The target is an ATPase from Parapedobacter pyrenivorans: MNKEIKYSISKLVNAPKSIVWSVILSPDTYKEIWAAEFSGSWEKGRAFSFSGEWDGVPYQDKCSVIDRHDEKLLVYTYWSSFWNVPQREAESCIIKYEINELDEHSSELTITQTGFRDDTHYAETVTLWEDTIDFMKRVADKLYLESDS

The starting design is a 63-residue minibinder: SFEGMSDAERQAVLRELRFQVQRAKRLARMYYYLYGRGDEEAKREYEATMAFLDFLQAQISAL

This is the structural model for those sequences.
């Protein structure tokens, strides 16, 4: 797999950037879609992790926040214990969330990932992000409807 | 039918089926949650996903 390959997906969200941002940073988001427990910090320069089980095998994914601009940008590194490669020897994936507020009631969420290990990792990750961005949109849309009433 | 399939081909099919099972379980969990939060479309999606999960598990059992 060419590690320079980039994946990007965008979704129109019927909510302002503040609500989209709250969904991205909520530990409940990852608990509900990935069955993953968030631990650590979303602050720039800080570490966090996602922990869970996949097919009965526990895992921990380790991340470091590279950049953060509230309601606009979150960039972090990603390494999975499933790769069975010491973290120092593996190139991390880079994941980026971008929010572009289109108007007072809508935003565009873009998710970008690089650093794919192979074609299978790419294909499975594309599927994961398609499901994840759809979930984030639907949760944010509902949160905004509830808050705007 | 998987007759005439090499061991490598069989393992590739199993890997894909197991991936799809894990995805279907994730989607079922997601749609159940969304429906409980008032997303009415998610009810039909949940039911379709559970039927698909049953199909996938039957395919794995046939290998």
């Amino acid at each position: 797999m060419n590690k320079e390959i980039k994946y990007s997906i965008s979704k129109l969200v019927n909510a302002p950037k503040s609500i989209v941002w709250s969904v991205i940073l909520s530990p409940d988001t990852y608990k509900e879609i990935w069955a993953a427990e968030f631990s650590g910090s979303w602050e720039k320069g800080r570490a966090f992790s996602f922990s869970g089980e996949w097919d009965g095998v526990p895992y921990q994914d380790k991340c470091s926040v590279i950049d953060r601009h509230d309601e606009k940008l979150l960039v972090y590194t990603y390494w999975s214990s499933f790769w069975n490669v010491p973290q120092r020897e593996a190139e991390s994936c880079i994941i980026k969330y971008e929010i572009n507020e289109l108007d007072e009631h809508s935003s565009e969420l873009t998710i970008t990932q690089t650093g794919f290990r192979d074609d299978t990792h790419y294909a499975e990750t594309v599927t994961l992000w398609e499901d994840t961005i759809d979930f984030m949109k639907r949760v944010a849309d509902k949160l905004y409807l509830e808050s705007d009433s | 039918s998987f007759e005439g399939m090499s061991d490598a081909e069989r393992q590739a099919v199993l890997r894909e089926l197991r991936f799809q099972v894990q995805r279907a379980k994730r989607l079922a969990r997601m749609y159940y949650y969304l429906y409980g939060r008032g997303d009415e479309e998610a009810k039909r999606e949940y039911e379709a996903t559970m039927a698909f999960l049953d199909f996938l598990q039957a395919q794995i059992s046939a290998l």

The site is mostly helical, with a hydrophobic stretch (target I33, W34, W54, L128, F135 and V139) among charged residues such as E124, D131, R138 and K142. The binder lays its first helix along this surface, while the following loop and second helix reach target K142 and R138. All structures and binding effects here come from computer prediction, not experiment.

Each variant builds on the best design so far, called the reference. The first combines M30F and R37F. Binder M30 rests against target I33 and F135, while R37 grazes target K142 and E146. The result is a large predicted loss, with no reliable placement of the binder. A rigid ring may fit poorly where flexible methionine sat, though either replacement could be responsible.

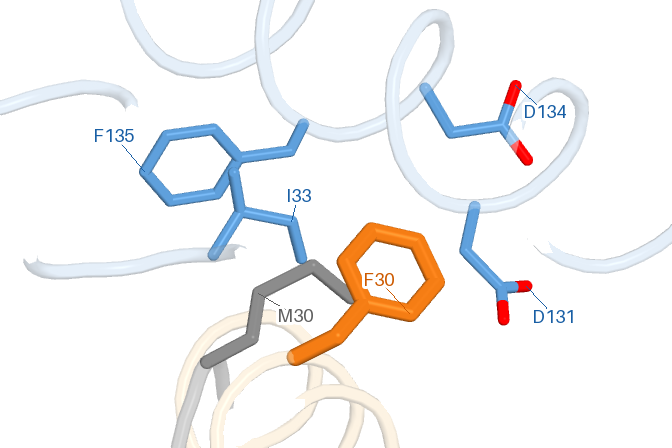
M30F near target I33, D131, D134 and F135, with the old side chain gray, the new one orange and target residues blue. The close-ups each come from a single predicted structure, whose polar contacts are dashed; the text goes by what most predictions agree on, which may be fewer bonds.

Q20D and A28L alter two first-helix positions that make no lasting contact with the target. They bring a predicted gain and enter the reference. Neither new residue engages the target, and the small shifts elsewhere, including binder M30 meeting target D134, offer no clear explanation.

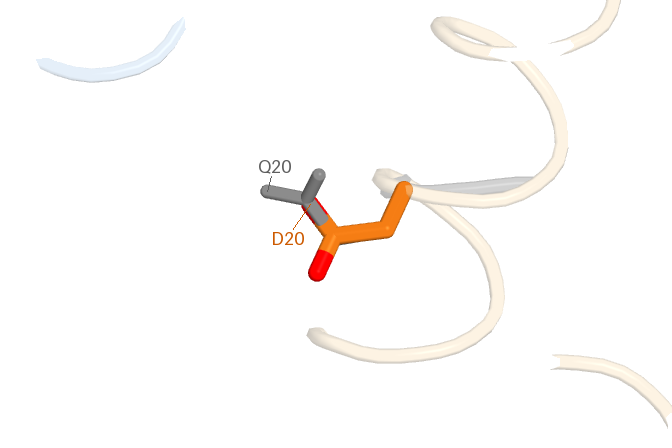
Q20D, with no target residue close enough to draw.

Next come R26N and F55W. Binder R26 lies against target I33 and L128 and forms a salt bridge with D131; binder F55, in the second helix, is off the interface. This is a predicted gain, and both replacements are kept. N26 only brushes the target and W55 stays clear, but binder F19 now reaches target W54 and L128, and binder R18 meets target D55. Removing the long arginine may let the helix settle better, although F55W could also contribute.

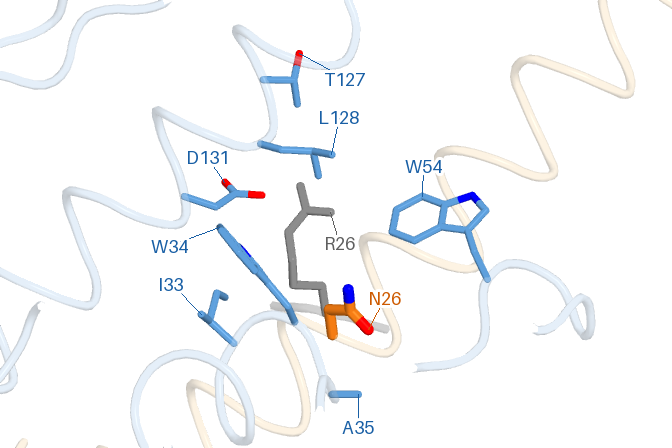
R26N among target I33, W34, W54, L128 and D131.

N26V replaces that lightly touching asparagine, and A42Q changes a second-helix alanine that skims target R138. A large predicted loss follows. V26 nestles against target I33, W34 and W54, and Q42 hydrogen-bonds to target R138, but the binder's loop loses its bonds to R138 and K142. The glutamine may compete with binder D39 for the same arginine.

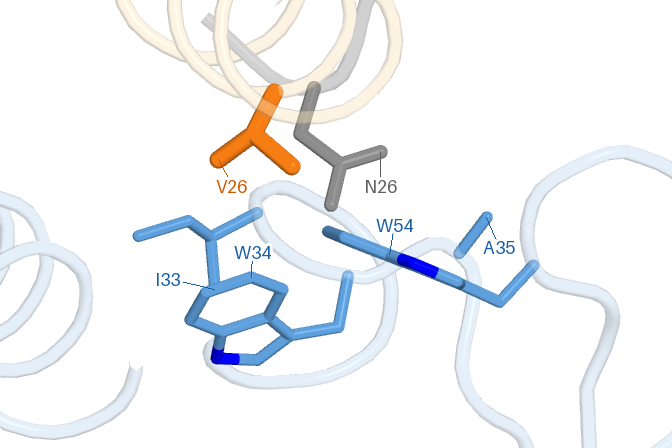
N26V beside target I33, W34, A35 and W54.

L34A shortens a leucine that sits against target F135 and R138. On its own it causes a large predicted loss, leaving the binder's position uncertain. Alanine probably cannot cover the hydrophobic surface that leucine buries.

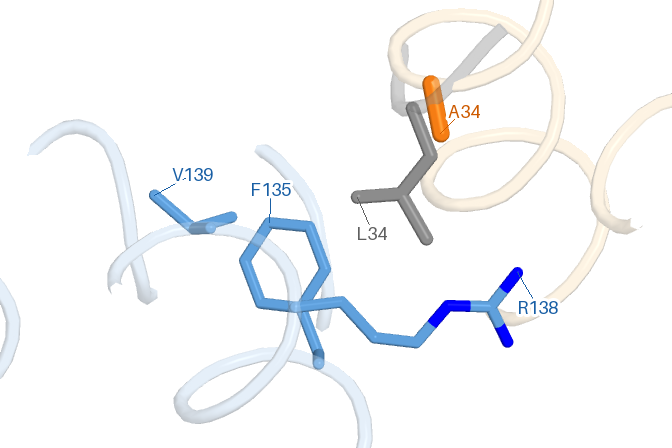
L34A overlaid on the reference pose, near target F135, R138 and V139.

Another variant pairs Q22W with M30R. Binder Q22 touches target W54 and hydrogen-bonds to the backbone of D55, while M30 covers target I33 and F135. The predicted loss is large, and no dependable complex emerges. Tryptophan may crowd the glutamine's spot, or arginine may put charge on a hydrophobic patch.

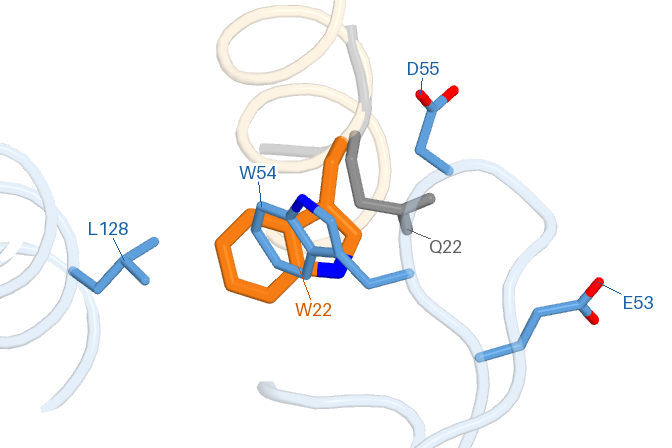
Q22W overlaid on the reference pose, near target E53, W54, D55 and L128.

R29F exchanges an arginine that touches target A35 and hydrogen-bonds to the backbone of target K31. Predicted binding is essentially unchanged, so the reference stays. The ring leans on target E32, perhaps offsetting the loss of that hydrogen bond and of another between binder G38 and target K142.

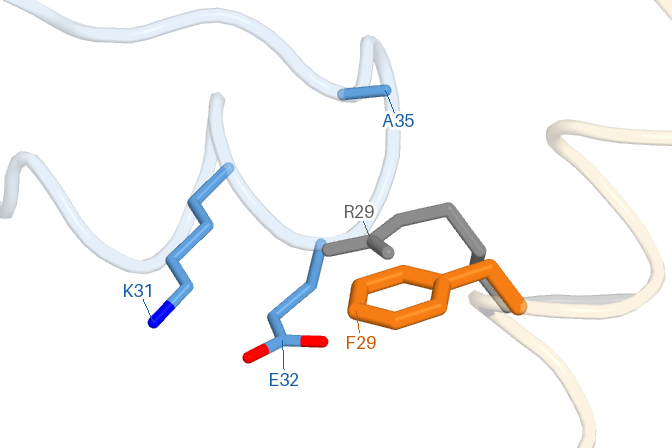
R29F beside target K31, E32 and A35.

F19L and M30F change two hydrophobic contacts together: F19 on target W54, E124 and L128, and M30 on target I33 and F135. The pair gives a large predicted loss and cannot be placed with confidence. Both variants containing M30F fare this way, which casts suspicion on it without isolating it.

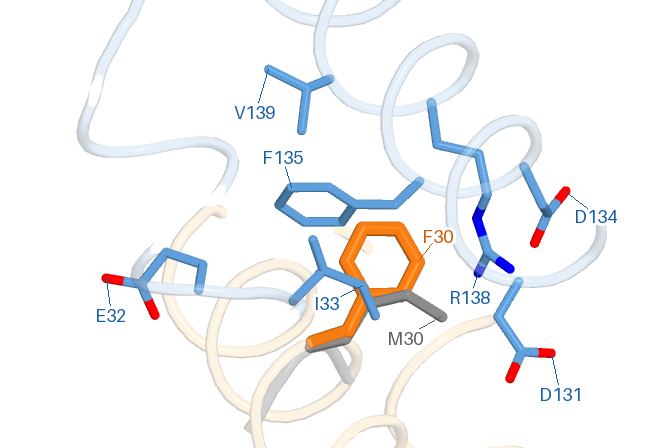
M30F overlaid on the reference pose, near target I33, D131, D134 and F135.

E3A removes a charge near the binder's N-terminus, away from the interface. The prediction holds about level, and the replacement is not kept. Alanine makes no steady contact either, which likely explains the indifference.

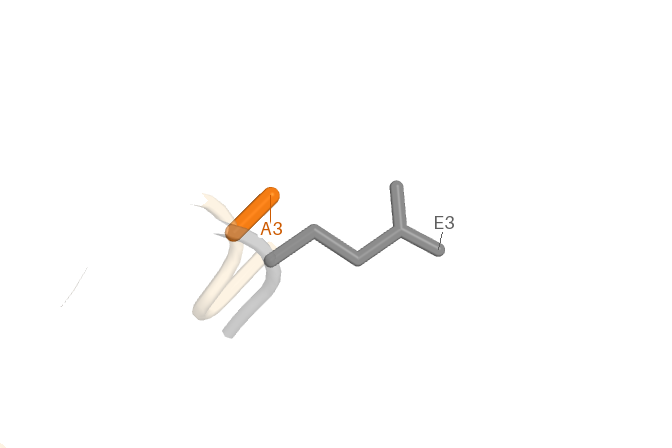
E3A, with no target residue within drawing range.

L27I and E41L involve a leucine lying against target D131 and a glutamate at the fringe of target R138. Together they produce a large predicted loss. The contacts stay the same and do not explain it. Isoleucine's weaker helix preference and the removal of negative charge near R138 are both possibilities.

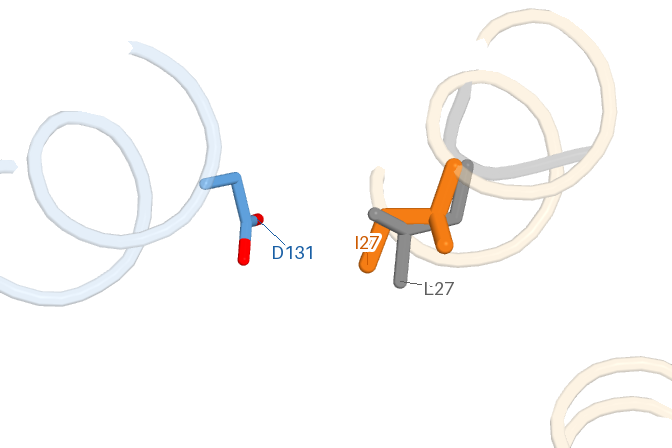
L27I beside target D131.

F19V comes with R23Y. Binder F19 spans target W54, E124 and L128, and one turn along, R23 touches target T127 and L128 and pairs with D131. There is a large predicted loss, with no convincing bound arrangement. Valine likely falls short of the ring's reach, and tyrosine cannot supply the salt bridge.

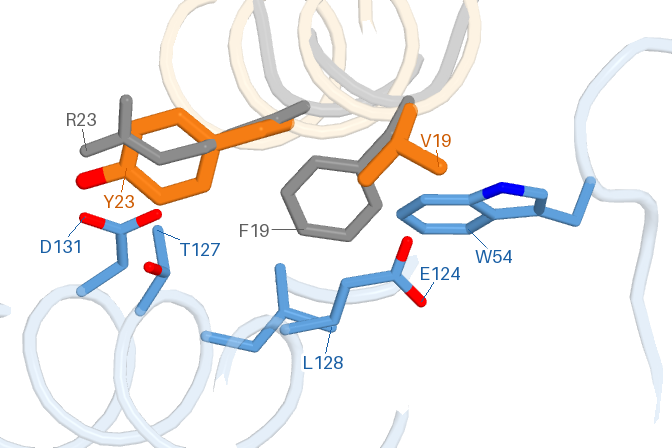
R23Y and F19V overlaid on the reference pose, near target W54, E124, T127, L128 and D131.

F19D replaces the same ring, while D39Q alters a loop aspartate that pairs with target R138 and touches K142. The outcome is a large predicted loss, and the binding mode is unresolved. Aspartate at 19 would face hydrophobic residues and acidic target E124, while glutamine at 39 gives up a charge pair; either could be costly.

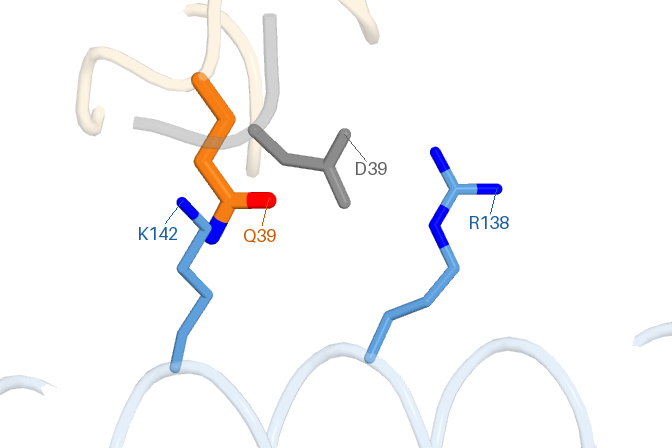
D39Q overlaid on the reference pose, near target R138 and K142.

R29K and E45Y change the arginine bonded to target K31's backbone and a second-helix glutamate salt-bridged to target R138. The variant shows a large predicted loss and no trustworthy pose. Since position 29 tolerates phenylalanine, E45Y is the likelier cause, though it is not tested alone.

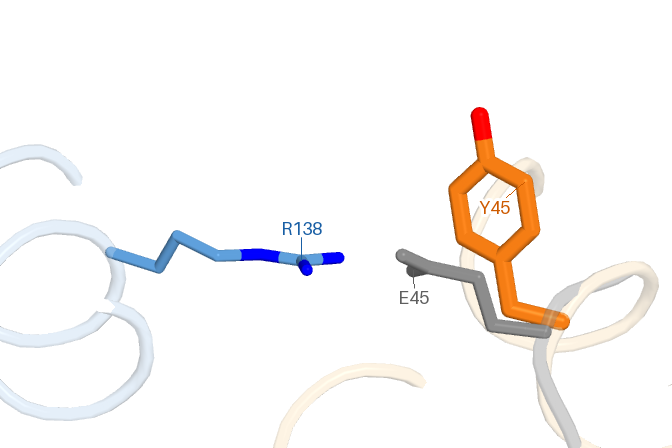
E45Y overlaid on the reference pose, near target R138.

Y31D and D39E both concern target R138, which binder Y31 grazes and binder D39 holds in a salt bridge. They lead to a predicted loss. Neither new residue keeps a steady contact, and binder E45 also loses its bridge to R138, although binder Y35 gains a hydrogen bond there. The charge network seems to depend on geometry as well as charge.

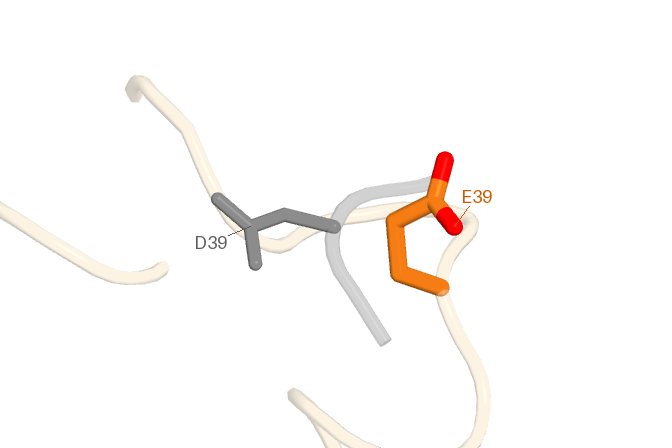
D39E, with the earlier binder overlaid on the new pose and no target residue near enough to draw.

R15L and G38A replace an arginine paired with target E124 and a loop glycine whose backbone hydrogen-bonds to target K142. A large predicted loss results. Both interactions vanish, as does binder D39's bridge to target R138, despite some new contacts elsewhere. The missing charge may matter, or alanine may distort a turn suited to glycine.

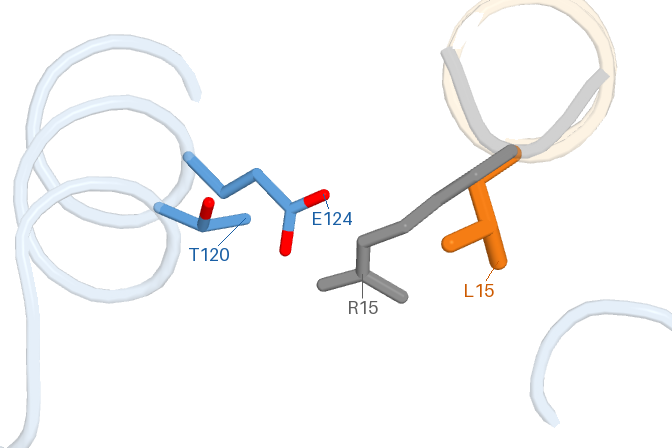
R15L near target T120 and E124.

F19Y adds a hydroxyl to the ring resting on target W54, E124 and L128. This yields a predicted loss. Tyrosine keeps W54 and E124 and hydrogen-bonds to the latter's backbone, but leaves L128. Satisfying the hydroxyl probably pulls the ring off its hydrophobic seat.

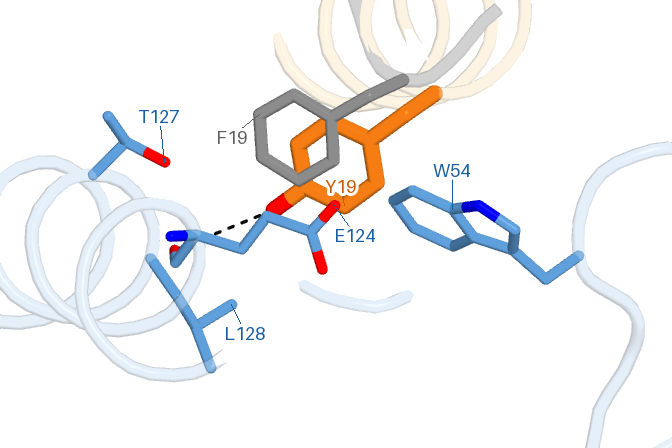
F19Y among target W54, E124, T127 and L128.

R37L swaps the arginine at the end of the first helix, which in the reference forms a salt bridge with target E146. It delivers a predicted gain and is kept. Leucine settles against target V139 and K142, while binder Y33 also reaches V139 and binder N26 meets target I33. Extending the hydrophobic face is apparently worth more than a peripheral charge pair.

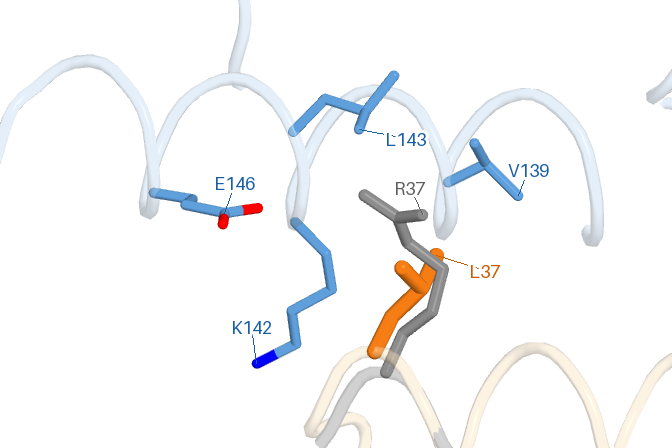
R37L beside target V139, K142, L143 and E146.

The best design carries Q20D, R26N, A28L, R37L and F55W, with a confidently modelled interface and a large predicted gain over the start: SFEGMSDAERQAVLRELRFDVQRAKNLLRMYYYLYGLGDEEAKREYEATMAFLDWLQAQISAL

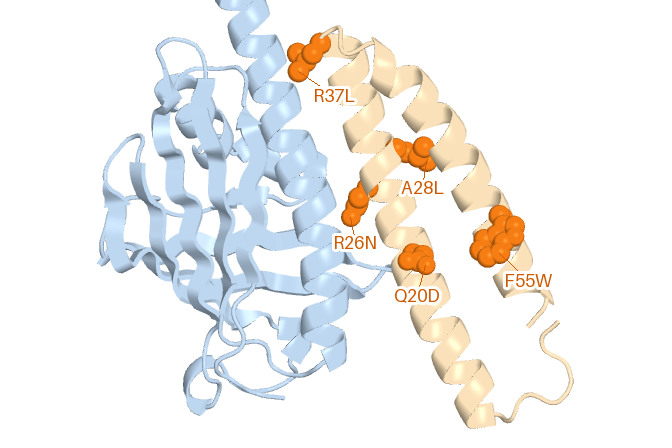
The final complex, with the target pale blue, the binder pale orange and side chains that differ from the start as orange spheres.

For this target, the predictions favor a helix with a long hydrophobic face: phenylalanine at binder position 19 against target W54 and L128, methionine at 30 against target I33 and F135, and leucines at 34 and 37 over target F135 and V139. Single replacements support the choices at 19, 34 and 37. The case for methionine at 30, and for a small polar residue at 26, rests on paired changes.

Around that face, again on paired evidence, they favor keeping the polar partners: binder R15 with target E124, binder Q22 with the backbone of target D55, binder R23 with target D131, and binder D39 and E45 with target R138. Binder positions 3 and 29 show some latitude. The predictions argue against shrinking 19 or 34, adding polarity at 19, putting a ring or charge at 30, and disturbing the loop at 38 and 39.